# Mutating a minibinder against a Ferrovibrio S4 domain protein

The target, from an RNA-binding S4 domain-containing protein of Ferrovibrio: MTTETTILADLPQVSLQKSHLAEGVSLAELLVLAGLATNRDAARTLIARGETLIDDRQIDNAMERVRLAEGAIRLTAGAGQVMLHAV

The starting minibinder, 90 residues long: QNFDFSGFSREELEAIMRNSIAIRRSERGAELLRAFGRALAERLREQGIDPSELERAVERGLRDPAARDRVLDAIYVAAADALEKLEEAQ

Predicted complex (target, then binder):
Amino acid sequence: MTTETTILADLPQVSLQKSHLAEGVSLAELLVLAGLATNRDAARTLIARGETLIDDRQIDNAMERVRLAEGAIRLTAGAGQVMLHAV
Amino acid sequence: QNFDFSGFSREELEAIMRNSIAIRRSERGAELLRAFGRALAERLREQGIDPSELERAVERGLRDPAARDRVLDAIYVAAADALEKLEEAQ
């Protein structure tokens, strides 16, 4: 038994349309769409403070294009985490 | 605060964003902020932009950790704004 399975099942689950994610969105917009930030300015501040990760990789550039054609990622911004699904 | 980084290249703007985060997280933050502020001010002078507002904000950040956080936030946001405008022009 692994703690990873339990942790992932307990995270909030957010679904976004594949068409939106397949063309890519900025990291700042992604945080807003995922509910981790209330607006783009708040998202940029979270990213500026560090600790914004896609899975385990830190992303420093608020304008980085994020694409997800299928499947899910774990999105982290400060203390908040969600599982983000392309549907 | 609202710094004008519109004269920087994409590569420079991306580096500014990375460095702002790295400096905030460093045990040597004040020392690194000093060097970072000097480099930014020099680049602004090369562009004909008065760096005095940036220099004053950096100086406050050398003395006060809360001011350091604020100037690093402002530098990051200015770089992100400039990069966004470059991408809109593409």

All structures and outcomes here were computed, and none was measured in an experiment.

## The site

The target offered a positively charged helix bearing Arg40, Arg44 and Arg49, with nonpolar surface at Ile47 and Ala48. Beside it lay a loop carrying Gln58, Asp60, Asn61, Ala62 and Met63.

The binder's fourth helix met those three arginines with Glu84, Asp81 and Asp73, respectively, and placed Tyr76 between the target's helix and loop. Met17 and Ile21 in the binder's first helix, followed by Arg24 and Arg25 in a loop, extended the interface.

## L83A

The L83A variant was predicted to bind more strongly than the starting design, and it became the current lead. Leu83, in the binder's fourth helix, had rested against target Met63, which the smaller alanine only grazed. Binder Tyr76, Val77 and Ala80 gained packing against target Arg44, while contacts from Met17 to target Asn61 and from Tyr76 to target Ile47 were lost. Removing bulk may have let the helix settle differently.

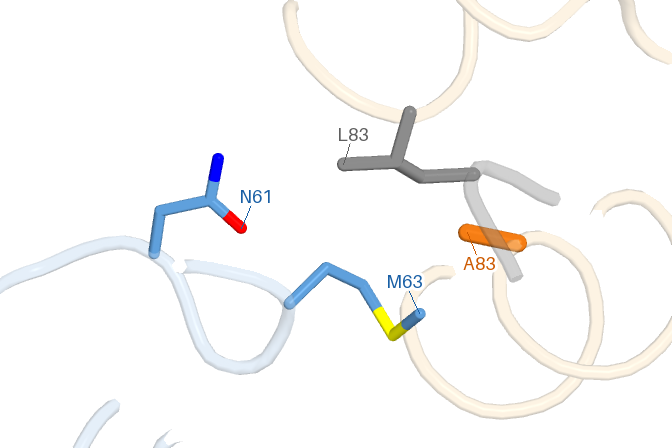
L83A near target Asn61 and Met63, with the old side chain gray, the new one orange and target residues blue. In every panel, a dashed line is a polar contact in that particular model; the discussion ignores those that don't recur across predictions.

## I21L, F36L and A83L

The combination of I21L, F36L and A83L was evaluated for binding, and the prediction was strongly unfavorable. Binder Ile21 had lain against target Ala48 and Asp60, while Phe36, in the second helix, had no stable contact. A83L undid the previous mutation. The candidate could not be placed reliably on the target, and no single change could be blamed.

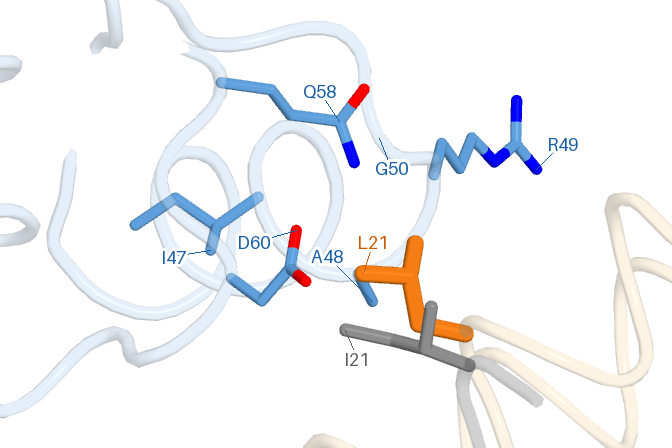
I21L beside target Ala48, Gln58 and Asp60.

## M17L

Here M17L sharply lowered predicted binding. Binder Met17 had only brushed target Asn61, Ala62 and Met63, yet leucine left no convincing bound arrangement. A branched side chain may fit worse than flexible methionine, but such light contacts did not explain so large a loss.

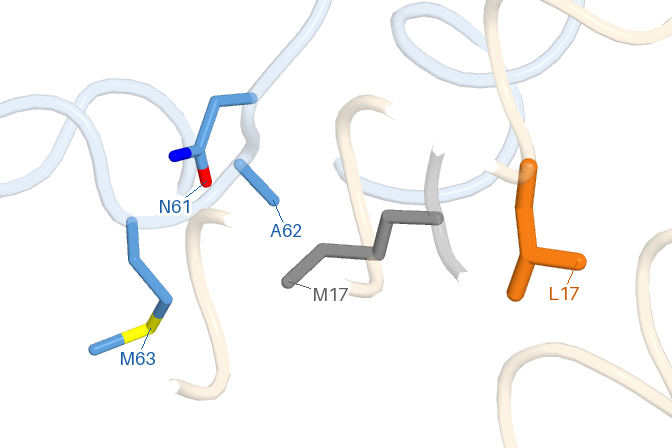
M17L overlaid on the lead's pose, near target Asn61, Ala62 and Met63.

## P51A

The interaction made by the P51A variant kept about the predicted strength of the current lead. Neither proline nor alanine at this binder loop position made lasting contact with the target, and the mutation was not kept.

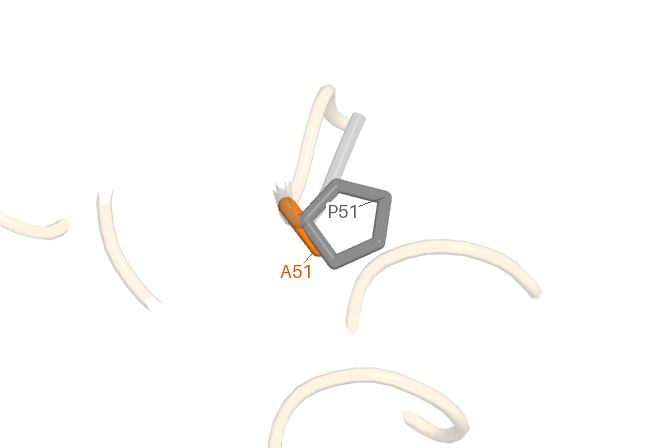
P51A, with no target residue near enough to show.

## I21Y, R25S and A80S

I21Y, R25S and A80S were evaluated together, and the computed effect was strongly unfavorable. Binder Tyr21 added contacts with target Gly50 and Gln58, and Ser80 formed a hydrogen bond to target Arg44. Ser25, however, lost the salt bridge that the lead's Arg25 made with target Asp60. That loss or crowding by tyrosine may have contributed; either way, new contacts did not guarantee a better candidate.

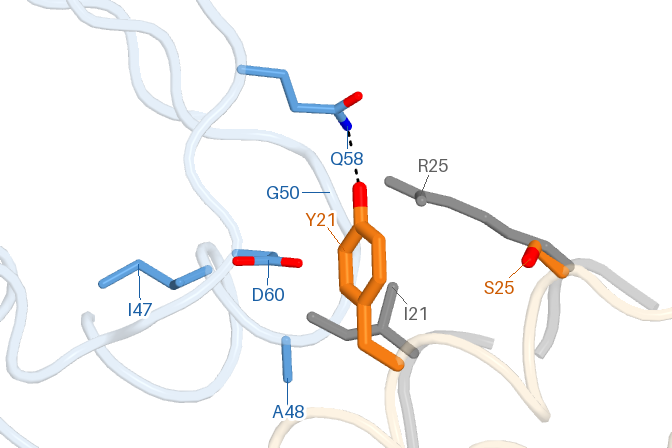
I21Y and R25S with target Ala48, Gly50, Gln58 and Asp60.

## I21V, D81S and E88R

Here I21V, D81S and E88R raised predicted binding, and all three entered the current lead. Binder Val21 preserved the packing against target Ala48 and Asp60 with a smaller branched side chain. In the fourth helix, Ser81 gave up a salt bridge to target Arg44, and Arg88 brought a like charge near target Arg40. Both changes would ordinarily look costly, so the contacts did not account for the gain.

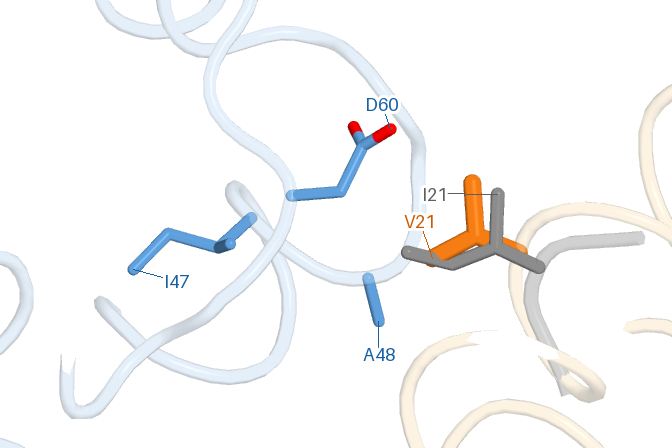
I21V beside target Ile47, Ala48 and Asp60.

## Y76T

The modelled interaction of the Y76T variant was far weaker than the current lead's. Binder Tyr76 had packed against target Arg44, Ala48 and Ala62 while hydrogen bonding to the backbone of Asp60 and Ala62. With threonine, no dependable complex emerged. Although it also has a hydroxyl, it was probably too short to span the site.

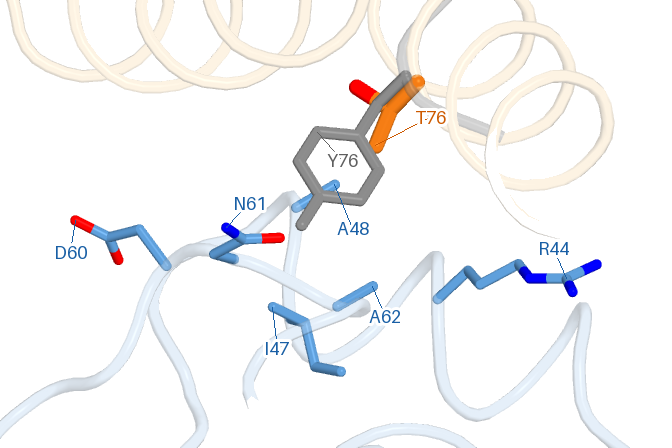
Y76T overlaid on the lead's pose, among target Arg44, Ala48, Asp60 and Ala62.

## Y76Q

Y76Q was assessed next, and the binding prediction was strongly unfavorable. Glutamine reaches farther than threonine and can form hydrogen bonds, but the binder's placement was again uncertain. This suggested that a polar group could not replace the broad, rigid ring.

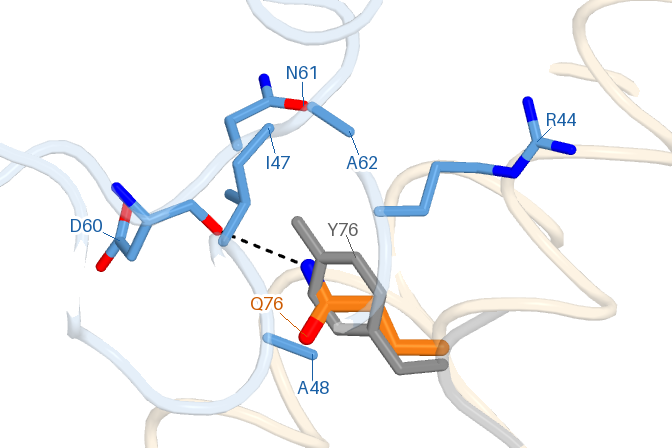
Y76Q among target Arg44, Ala48, Asp60 and Ala62.

## R25N, Y76V and S81E

Together, R25N, Y76V and S81E greatly lowered expected binding. The binder lost both the arginine that paired with target Asp60 and the tyrosine ring. Glu81 could in principle have paired with target Arg44, but there was no trustworthy pose to show it. Given the single mutations at position 76, losing tyrosine was a plausible cause.

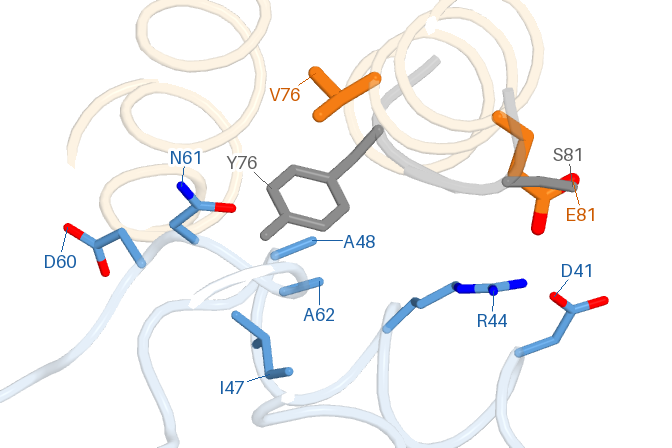
Y76V and S81E overlaid on the lead's pose, near target Asp41, Arg44, Ala48 and Ala62.

## E84L

The E84L variant lost much predicted strength against the current lead. Glu84, in the binder's fourth helix, had formed salt bridges with target Arg40 and Arg44 and leaned on Met63. Leucine gave no well-defined complex, probably because a nonpolar side chain could not replace the charge pairing.

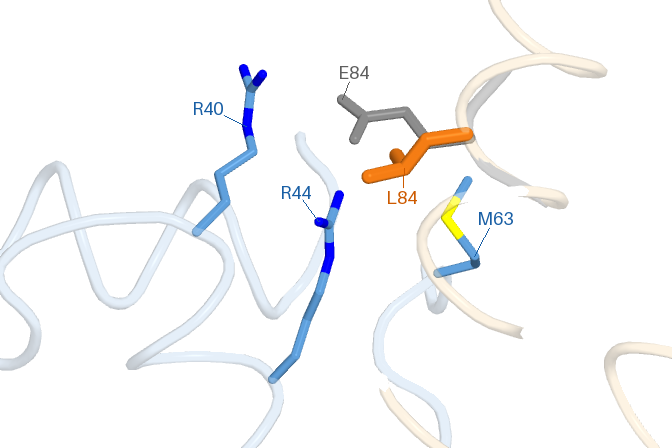
E84L overlaid on the lead's pose, with target Arg40, Arg44 and Met63.

## V21R, R56E and A80V

For V21R, R56E and A80V, the computed verdict was strongly unfavorable. Binder Arg21 gained a salt bridge to target Asp60 and a hydrogen bond to Gln58, while Glu56, in the third helix, made no stable contact. Val80 reached target Ala62, but binder Tyr76 and Val77 lost their packing against target Arg44 and Asp41, respectively. The larger side chains may have displaced the fourth helix.

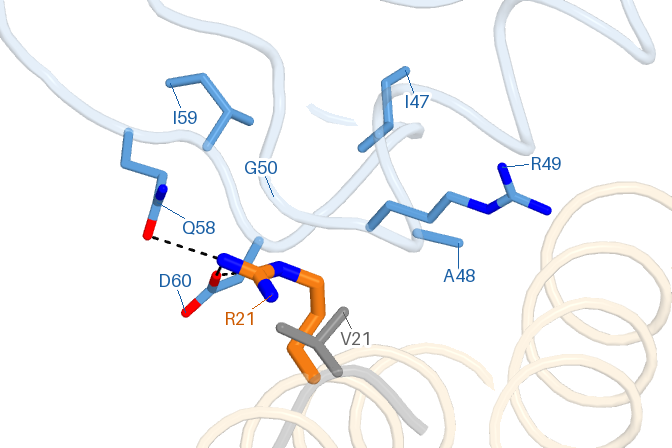
V21R near target Ala48, Gly50, Gln58 and Asp60.

## R25H

Here R25H lowered predicted binding by a wide margin. The binder traded its salt bridge with target Asp60 for a hydrogen bond to the backbone of target Arg49, and Val77 lost its packing against target Asp41. Histidine is shorter than arginine and mostly neutral, so this loop position appeared to need reach, positive charge or both.

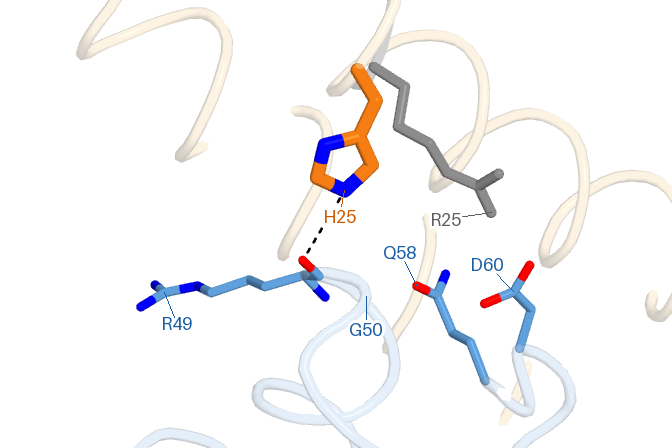
R25H with target Arg49, Gly50, Gln58 and Asp60.

## V21H, R25Y and A83M

The candidate carrying V21H, R25Y and A83M fell far below the current lead in modelled strength. It enlarged the small binder residues facing target Ala48 and Met63 and removed the charge facing Asp60. Any of these could have hurt, and no reliable bound structure was available to interpret.

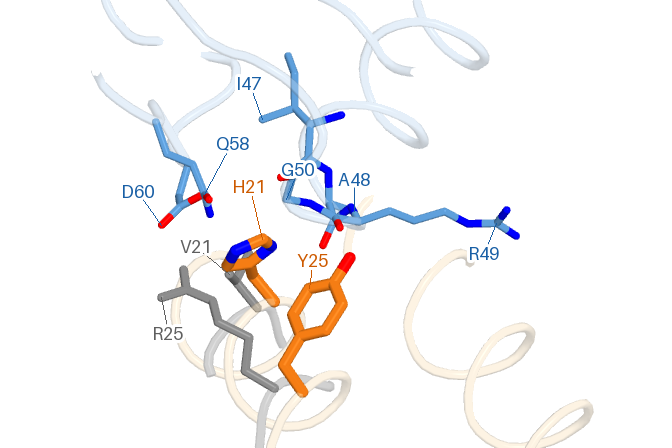
R25Y and V21H overlaid on the lead's pose, near target Ala48, Gln58 and Asp60.

## D73Q

D73Q was evaluated alone, and its predicted effect was strongly unfavorable. Binder Asp73 had formed a salt bridge with target Arg49, whereas neutral glutamine lay against Thr45. Binder Glu14 and Met17 gained contacts with target Asn61, but Arg24, Arg25 and Tyr76 lost interactions with target Ala48, Asp60 and Arg44, respectively. The charge pair may have helped align the wider interface.

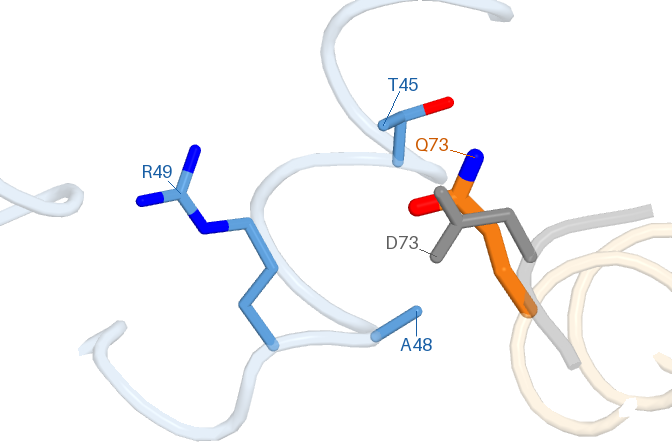
D73Q beside target Thr45, Ala48 and Arg49.

## R10L, R24K and E84I

Here R10L, R24K and E84I steeply reduced computed binding, leaving the pose unresolved. Binder Arg10, in the first helix, had skimmed target Met63, and Arg24 had hydrogen bonded to the backbone of target Ala48. As with E84L, removing the acid facing target Arg40 and Arg44 was a likely contributor, though this candidate did not isolate it.

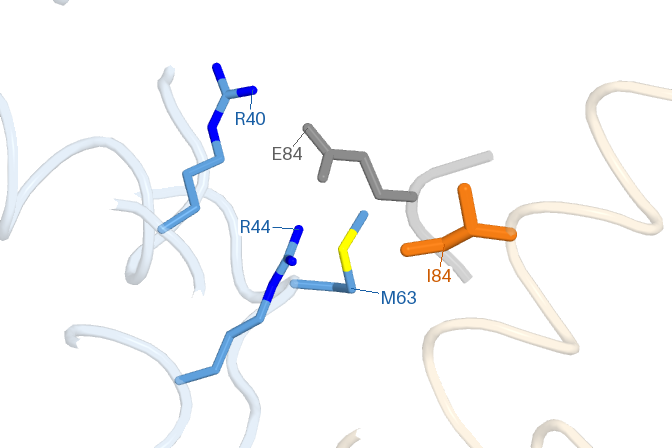
E84I overlaid on the lead's pose, with target Arg40, Arg44 and Met63.

## A22P, G29P and L44M

The variant with A22P, G29P and L44M gained predicted strength and became the current lead. None of these positions, in the binder's first and second helices, contacted the target steadily before or after. Nearby, binder Arg25 left target Asp60 for a salt bridge with Glu51 and a hydrogen bond to the Arg49 backbone. Binder Arg24 lost its bond to target Ala48, and Glu14 gained packing against target Asn61. Prolines restrict the backbone and may have reshaped the loop between them, but their effect was not separated from that of L44M.

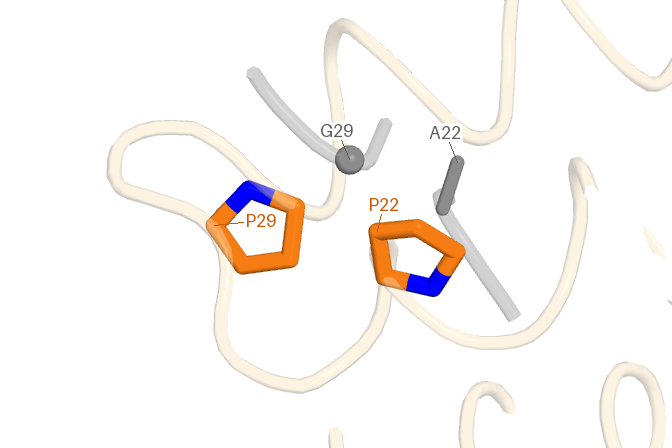
A22P and G29P, with no target residue near enough to show.

## E14S

E14S was evaluated for binding, and the prediction was neutral. Serine, in the binder's first helix, kept the hydrogen bond to target Asn61 but lost the packing against it, which binder Met17 picked up. The negative charge seemed dispensable here, but the mutation was not carried forward.

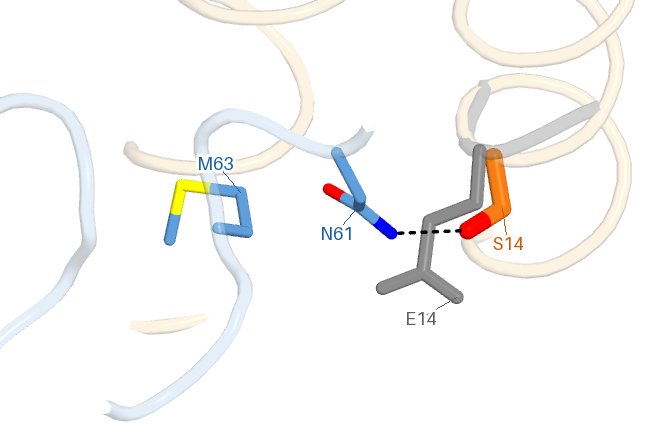
E14S near target Asn61 and Met63.

## The final design

The best design carried I21V, A22P, G29P, L44M, D81S, L83A and E88R. It was predicted to bind far better than the start, with a confidently modelled interface.

Its sequence: QNFDFSGFSREELEAIMRNSVPIRRSERPAELLRAFGRALAERMREQGIDPSELERAVERGLRDPAARDRVLDAIYVAAASAAEKLERAQ

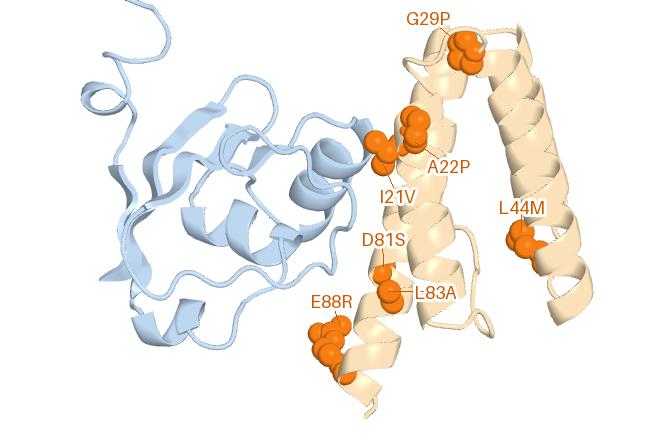
The final complex, with the target pale blue, the binder pale orange and side chains that differ from the start as orange spheres.

## What this target wants from a binder

The predictions favored a tyrosine at binder position 76, packing between the target's helix and loop and bonding to the backbone of Asp60 and Ala62. They favored acids on either side of it: Asp73 for target Arg49, and Glu84 for target Arg40 and Arg44. Arginine suited binder position 25, where it could pair with target Asp60 or Glu51, and methionine was preferred to leucine at 17.

Around these, the best models used small nonpolar side chains: Val21 against target Ala48 and Asp60, Ala80 against target Arg44, and Ala83 against target Met63. The predictions argued against removing the tyrosine ring or neutralizing binder positions 25, 73 or 84. Added bulk at 21, 80 or 83 also fared poorly, although it was only tried alongside other mutations. Not every salt bridge was needed, as the loss of binder Asp81 showed, and mutations outside the contact surface could also improve predicted binding.